Target, an ArsR family transcriptional regulator from Thermoprotei: MNEGLFLIEQILSSKNRIRILKYLLAKEKANITMISRELNIHHLNAIEHLVFLEKKGIVRRKKYGKVTIFSLNNSNPIVYSLKKFLEEIGEI

Starting design, an 86-residue minibinder: DEKEDTILQAKLMAGYFLSKLYSKAKESGMSEEKFEKFSEGFSKELLAMVKEFKKKKKFNEKEFNNAHAKLLEKGQKVFEKLLKKQ

Folding the sequences together gives this model.
């Protein structure tokens, strides 16, 4: 076990957060209702995970009037690498 | 499904693992081609492991996670040997 992996291990420590992350890696962006409905995750729980991912620089949010869109931060090397790897292995 | 979530977690961790090794390969002057062949081999082993576990009558998460950890350890050792040979 290597403590130097804490950031990525923290990101991947929740099954619902992992499912949200994969959804966005495949779809690029979504609002909270799409994520909650498609993944069958309660709105508050989904919001908590998206806020966590935003604080870690994995996603960003932008408001279009009353609608908030969460999208991948493709400038983040972790996001780029995970997306590329999942594509290479056919996961997305 | 707990099985698919566990497998997804392992795949994402493997992706991160490879990204860290790529950074080390670049720092060490390893060619893109050499790292790509290593990465392809590792990815094939990962997918073979996942396929093997999916065929089992019962998915044992602890056994799967242990096999995944051993795969990462093996990959690290193979990578280190490649660094010494350049």
């Amino acid at each position: 076990m290597n403590e130097g992996l804490f950031l990525i291990e923290q990101i991947l420590s929740s099954k619902n957060r992992i499912r949200i992350l994969k959804y966005l890696l495949a779809k690029e962006k979504a609002n909270i209702t799409m994520i909650s409905r498609e993944l069958n995750i309660h709105h508050l729980n989904a919001i908590e995970h998206l806020v966590f991912l935003e604080k870690k620089g994995i996603v960003r949010r932008k408001k279009y009037g009353k609608v908030t869109i969460f999208s991948l931060n493709n400038s983040n090397p972790i996001v780029y690498s995970l997306k590329k790897f999942l594509e290479e292995i056919g996961e997305i | 499904d707990e099985k698919e979530d566990t497998i997804l977690q392992a795949k994402l961790m493997a992706g991160y693992f490879l990204s860290k090794l790529y950074s080390k390969a670049k720092e060490s002057g390893m060619s893109e081609e050499k790292f790509e062949k290593f990465s392809e081999g590792f990815s094939k082993e990962l997918l073979a492991m996942v396929k093997e576990f999916k065929k089992k009558k019962k998915f044992n998460e602890k056994e799967f996670n242990n096999a995944h950890a051993k795969l990462l350890e093996k990959g690290q050792k193979v990578f280190e040997k490649l660094l010494k040979k350049q």

The site is a largely helical, hydrophobic surface that includes target Ile8, Leu12, Ile18, Leu82, Phe85 and Ile89, bordered by charged residues. The binder's first helix makes most of the contacts. Residues not marked as the target's belong to the binder. All structures and binding effects are computed, not measured, and may be mistaken.

## Variant 1

L8E/Y16M/L46K replaces residues that pack against target Ile18, Lys22 and Glu91 (Leu8), Leu5 and Ile8 (Tyr16), and Phe85 (Leu46). The predicted interface is far less stable. No reliable pose emerges, possibly because two hydrophobic contacts become charged.

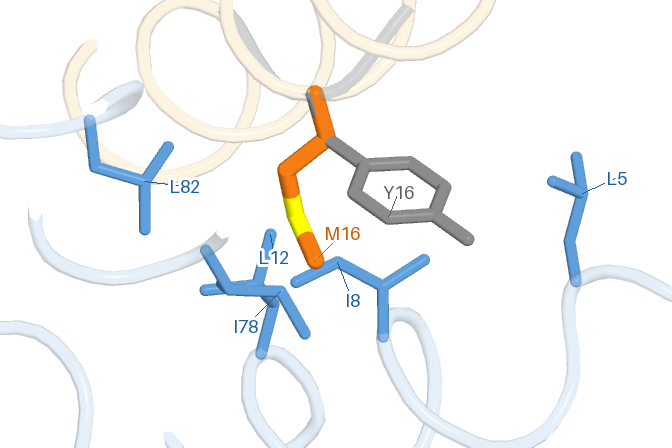
Y16M overlaid on the starting pose near target Leu5, Ile8 and Leu12, with old side chain gray, new orange and target blue. Here and below, any dashes link polar atoms that lie close in one sampled model; the discussion ignores those that don't recur across predictions.

## Variant 2

L18F/L47H alters the leucines touching target Phe85 and Ile89, respectively. The complex is expected to be much looser than the starting one. Its arrangement is uncertain; added bulk at 18 or polarity at 47 could be responsible.

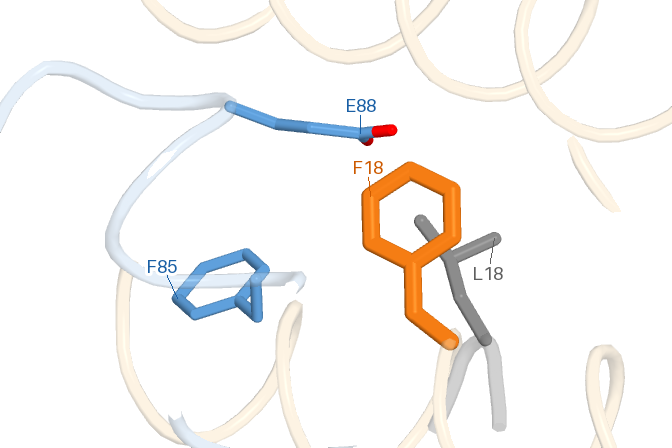
L18F near target Phe85 and Glu88.

## Variant 3

Y16F/L18F/L47P changes the contacts with target Leu5 and Ile8, Phe85, and Ile89, respectively. This variant is predicted to be a far worse binder. It has no dependable pose, and proline may distort the second helix, although L18F also recurs.

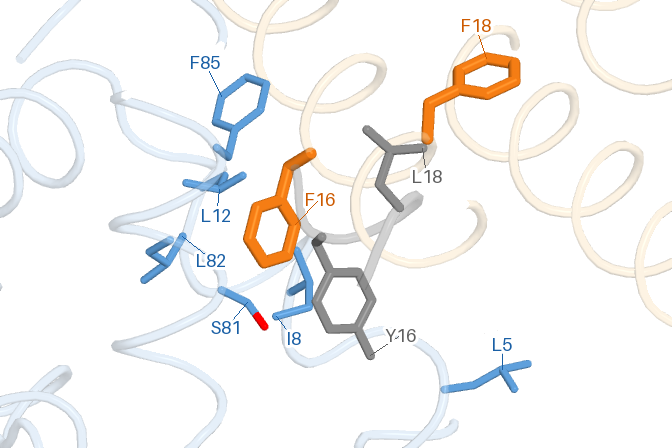
Y16F/L18F near target Leu5, Ile8 and Phe85.

## Variant 4

Q9R/Y16L replaces Gln9, hydrogen-bonded to the backbone of target Leu12, and Tyr16, which rests on target Leu5 and Ile8. The modelled interface is more stable, and this variant becomes the working design.

Arg9 keeps the hydrogen bond and adds packing on target Leu12 and Ile18. Leu16 contacts target Ile8, Leu12 and Leu82, while Leu46 no longer packs on target Phe85. Fuller coverage of the hydrophobic surface may explain the gain, though the two contributions cannot be separated.

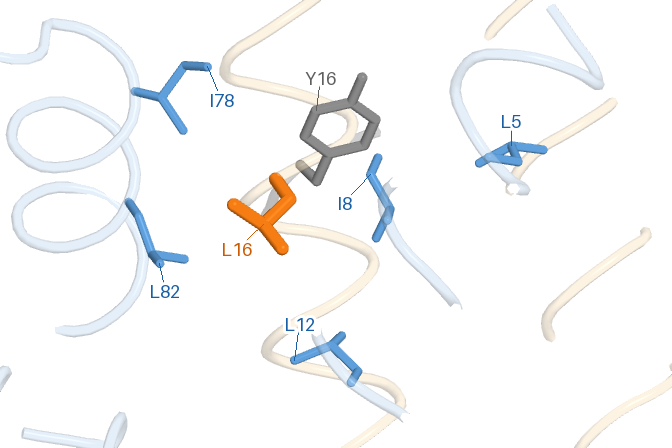
Y16L near target Ile8, Leu12 and Leu82.

## Variant 5

A14M/L47M lengthens the side chains facing target Phe85 and Ile89. The predicted complex is about as tight as with the working design, which is retained. Both methionines preserve their contacts, perhaps through flexibility. New packing of Phe17 on target Leu5 and Ser43 on target Phe85 brings no evident benefit.

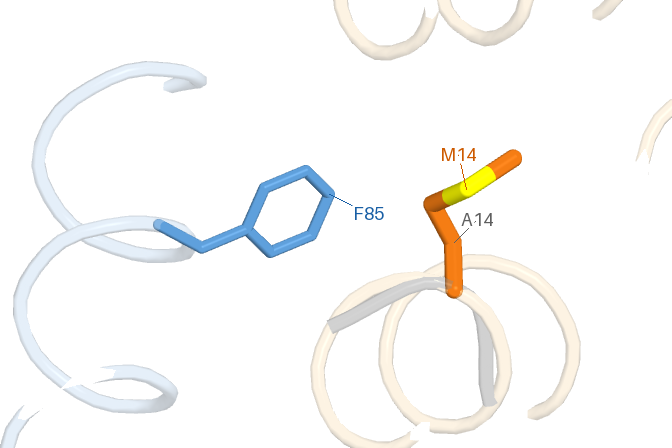
A14M beside target Phe85.

## Variant 6

R9K/L12E/S43A changes Arg9, which contacts target Leu12 and Ile18; Leu12, which packs on those residues and target Leu86; and Ser43, which grazes target Phe85 and Ile89. Predicted binding is far worse. No pose is well defined, and burying a glutamate among aliphatic side chains is a plausible cause.

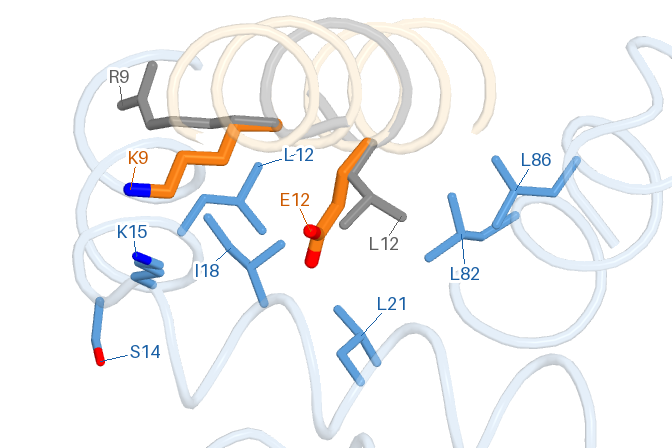
R9K/L12E overlaid on the working design's pose near target Leu12, Ile18 and Leu86.

## Variant 7

Y22W/L47G replaces Tyr22, at the edge of contact with target Ser81, and Leu47, which sits on target Ile89. The computed interface is much less stable. The binder cannot be placed reliably; glycine may cost both packing and helix stability, but tryptophan could also contribute.

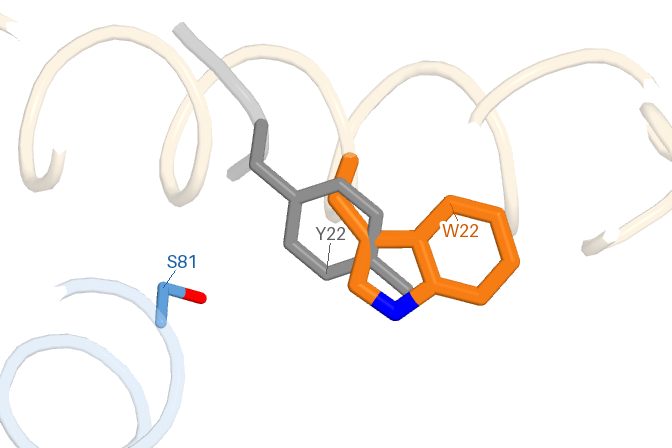
Y22W beside target Ser81.

## Variant 8

L46N/L47I alters Leu46, now only brushing target Phe85, and Leu47, against target Ile89. The complex is likely far looser. No convincing pose forms, perhaps because asparagine and β-branched isoleucine both suit a helix less well than leucine.

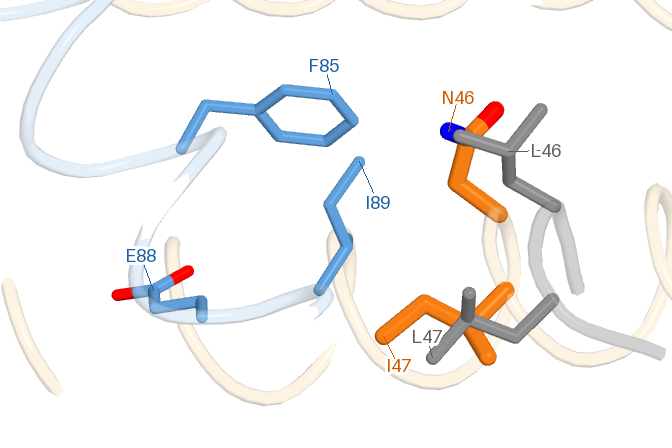
L46N/L47I near target Phe85 and Ile89.

## Variant 9

L12Q changes only the leucine lying against target Leu12, Ile18 and Leu86. The variant is a far worse binder in the prediction and lacks a settled pose. Since even an uncharged polar residue has this effect, position 12 appears to need a hydrophobic side chain, consistent with variant 6.

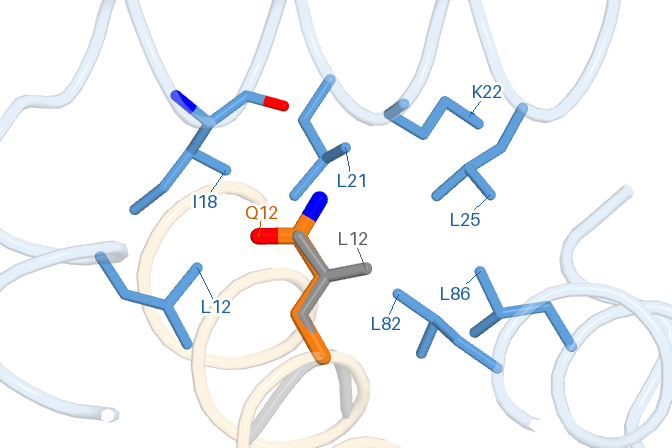
L12Q overlaid on the working design's pose near target Leu12, Ile18 and Leu86.

## Variant 10

S19A removes a hydroxyl from Ser19, which packs on target Ile78 and hydrogen-bonds to the backbone of target Ile78 and Leu82. The interface is predicted to be more stable, and S19A is carried forward.

Ala19 keeps only the packing on target Ile78. The hydrogen bonds may not have repaid the cost of burying a hydroxyl, and alanine also favors helix formation.

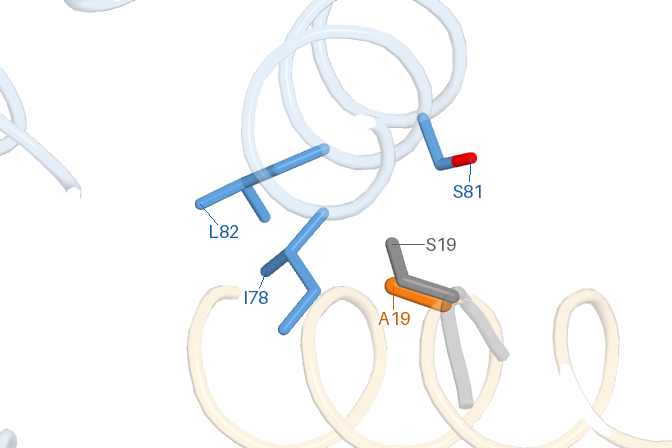
S19A near target Ile78, Ser81 and Leu82.

## Variant 11

L16E/K20R replaces Leu16, packed against target Ile8, Leu12 and Leu82, and Lys20, which skims target Gly4. The modelled complex is much looser. Glu16 touches target Leu7 and Ile8 and hydrogen-bonds to the latter's backbone, but loses target Leu12 and Leu82. Arg20 packs on target Gly4. These gains probably cannot offset placing a charge in a hydrophobic patch.

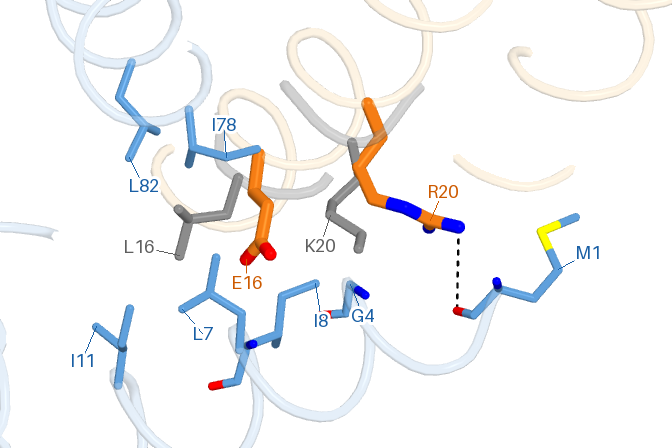
L16E/K20R near target Gly4, Leu7 and Ile8.

## Variant 12

L8I/L16Y/F42L alters Leu8 (on target Ile18, Lys22 and Glu91), Leu16 (on target Ile8, Leu12 and Leu82) and Phe42, which has no lasting target contact. The variant is expected to bind far worse. Ile8 and the unchanged Leu12 both lose target Ile18, while Tyr16 lies on target Gly4, Ile8 and Ile78. Leu42 remains off the interface. Thinner packing around target Leu12 and Ile18 may account for the decline.

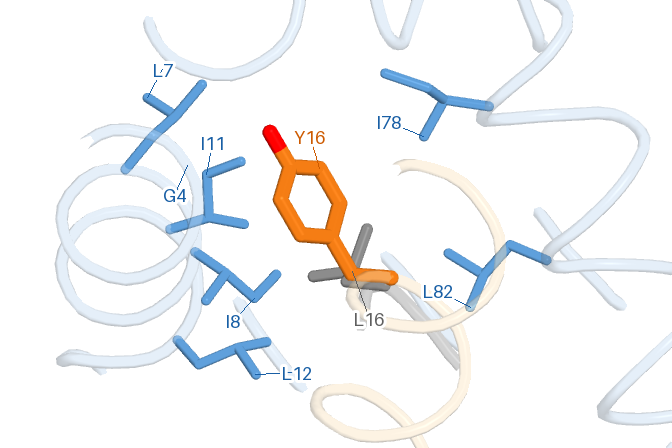
L16Y near target Gly4, Ile8 and Ile78.

## Variant 13

E2Y/G15L replaces Glu2, salt-bridged to target Lys15, and Gly15, which lightly touches target Leu82 and Phe85. Predicted interface stability drops sharply. No trustworthy pose remains. Leucine may not fit where glycine allows close approach, although the salt bridge is also removed.

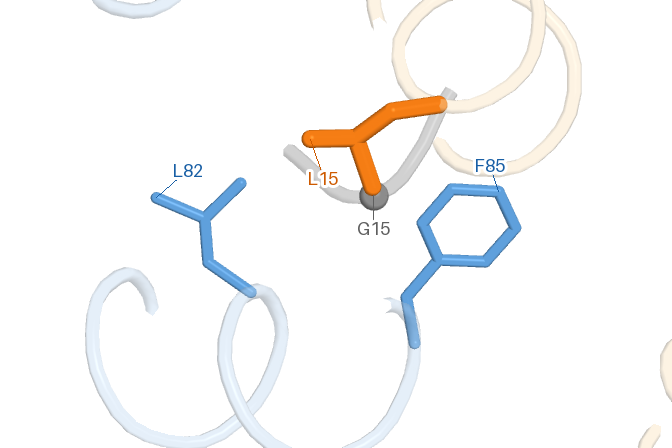
G15L near target Leu82 and Phe85.

## Variant 14

M13I/A14G changes Met13, on target Ile8 and Leu12, and Ala14, on target Phe85. The computed complex is far looser. Ile13 retains both partners, whereas Gly14 hardly reaches target Phe85. That small contact change seems insufficient as an explanation; both substitutions may also weaken the helix.

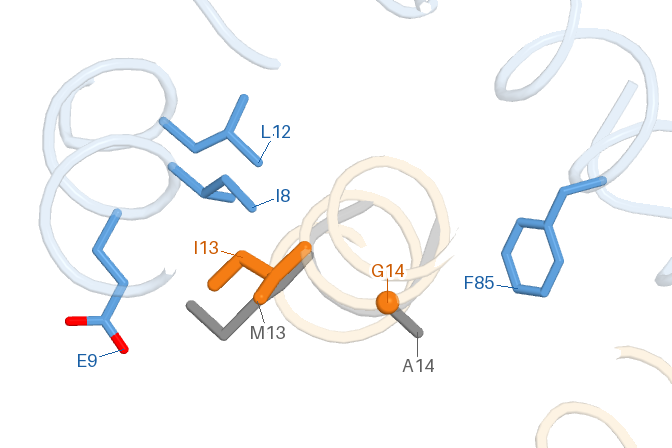
M13I/A14G near target Ile8, Leu12 and Phe85.

## Variant 15

L8F/K20Y/Y22Q replaces Leu8, against target Ile18, Lys22 and Glu91, along with Lys20 and Tyr22, which graze target Gly4 and Ser81, respectively. The variant is predicted to be a better binder and becomes the working design.

Phe8 keeps all three partners, Tyr20 packs on target Gly4, and Gln22 hydrogen-bonds to target Ser81. Leu12 exchanges target Ile18 and Leu86 for Leu82, and Phe17 gains target Leu5. Firmer contacts at both ends of the binding face may be responsible, but no substitution is isolated.

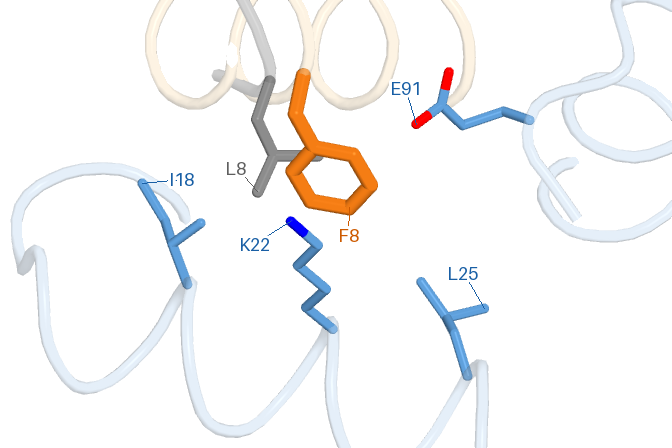
L8F near target Ile18, Lys22 and Glu91.

## Variant 16

D5E extends Asp5, which has no persistent target contact in the working design. The modelled interface is about as stable as before, and Asp5 is kept. Glu5 forms a salt bridge with target Lys15, but such a pair probably gains little over remaining solvated.

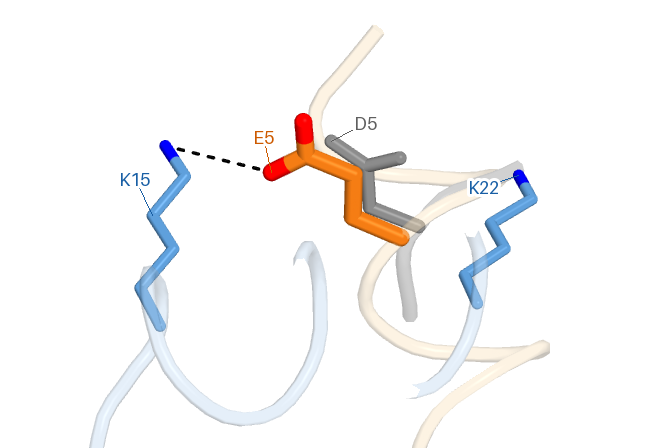
D5E near target Lys15 and Lys22.

## Variant 17

K57E/N66K/H68Y changes one loop residue and two in the third helix, none in regular contact with the target. The complex is likely looser than with the working design. The new residues also stay off the target, so contacts do not explain the result.

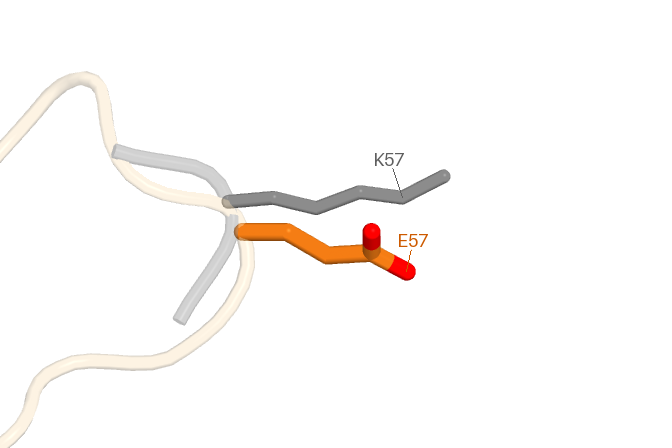
K57E, with no target residue near enough to show.

## Variant 18

L18G removes a side chain that packs on target Phe85. The variant is predicted to bind about as well as the working design and is not adopted. Gly18 makes no lasting contact, but Phe42 and Leu46 now pack on target Phe85, apparently compensating.

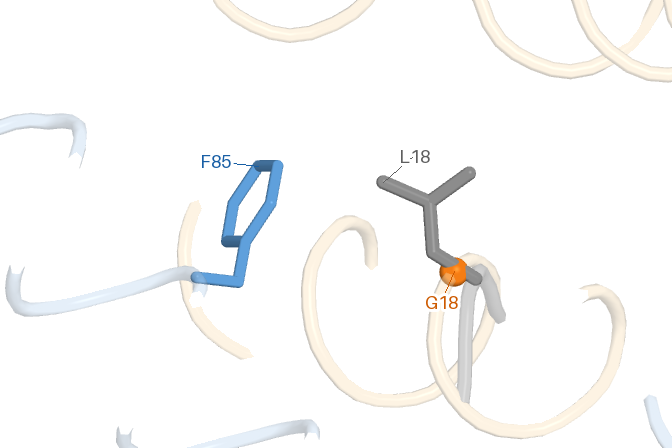
L18G beside target Phe85.

## Variant 19

A14L/L16F/L18F enlarges Ala14 and Leu18, both on target Phe85, and Leu16, on target Ile8, Leu12 and Leu82. The predicted interface is far less stable. No clear pose emerges, suggesting overcrowding. Every variant containing L18F fares badly, though it never appears alone.

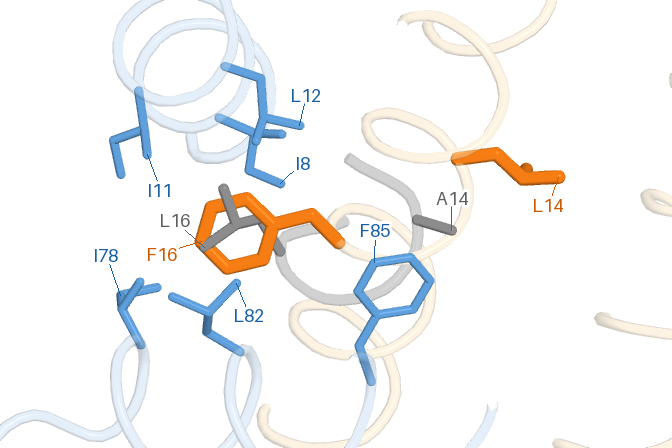
A14L/L16F near target Ile8, Leu12, Leu82 and Phe85.

## Final design and target preferences

The best design is variant 15, carrying L8F/Q9R/Y16L/S19A/K20Y/Y22Q. It is predicted to bind far better than the starting design, with a well-defined interface.

Final sequence: DEKEDTIFRAKLMAGLFLAYLQSKAKESGMSEEKFEKFSEGFSKELLAMVKEFKKKKKFNEKEFNNAHAKLLEKGQKVFEKLLKKQ

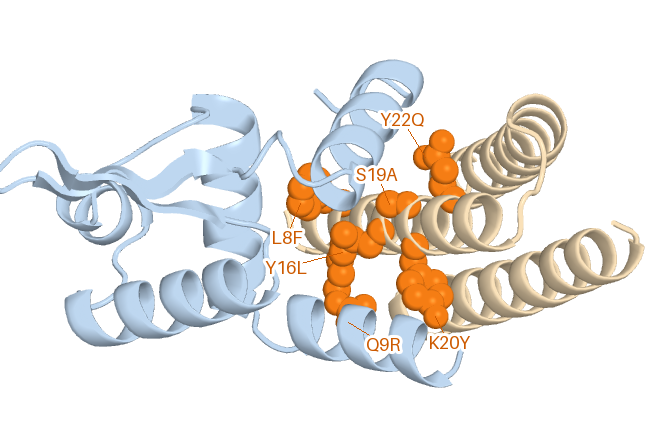
The final complex, with target pale blue, binder pale orange and substituted side chains as orange spheres.

The predictions favor a hydrophobic face on the first helix, with Leu12, Met13 and Leu16 covering target Ile8, Leu12 and Leu82. The best-isolated preferences are leucine over glutamine at 12 and alanine over serine at 19, against target Ile78. Ala14 and Leu18 meet target Phe85, although neighbors can apparently stand in for Leu18. Position 47 accepts leucine or methionine against target Ile89.

Around this core, the favored design places aromatic residues at 8 and 20, against target Ile18 and Gly4. Its polar contacts run from Arg9 to the target Leu12 backbone, Lys11 to target Glu91, and Gln22 to target Ser81. An added salt bridge to target Lys15 offers no predicted gain.

The predictions argue against polar residues at 12. On evidence from combined substitutions, they also disfavor charge at 16, aromatic residues at 16 or 18, bulk at 15, and helix-weakening residues at 13, 14, 46 or 47.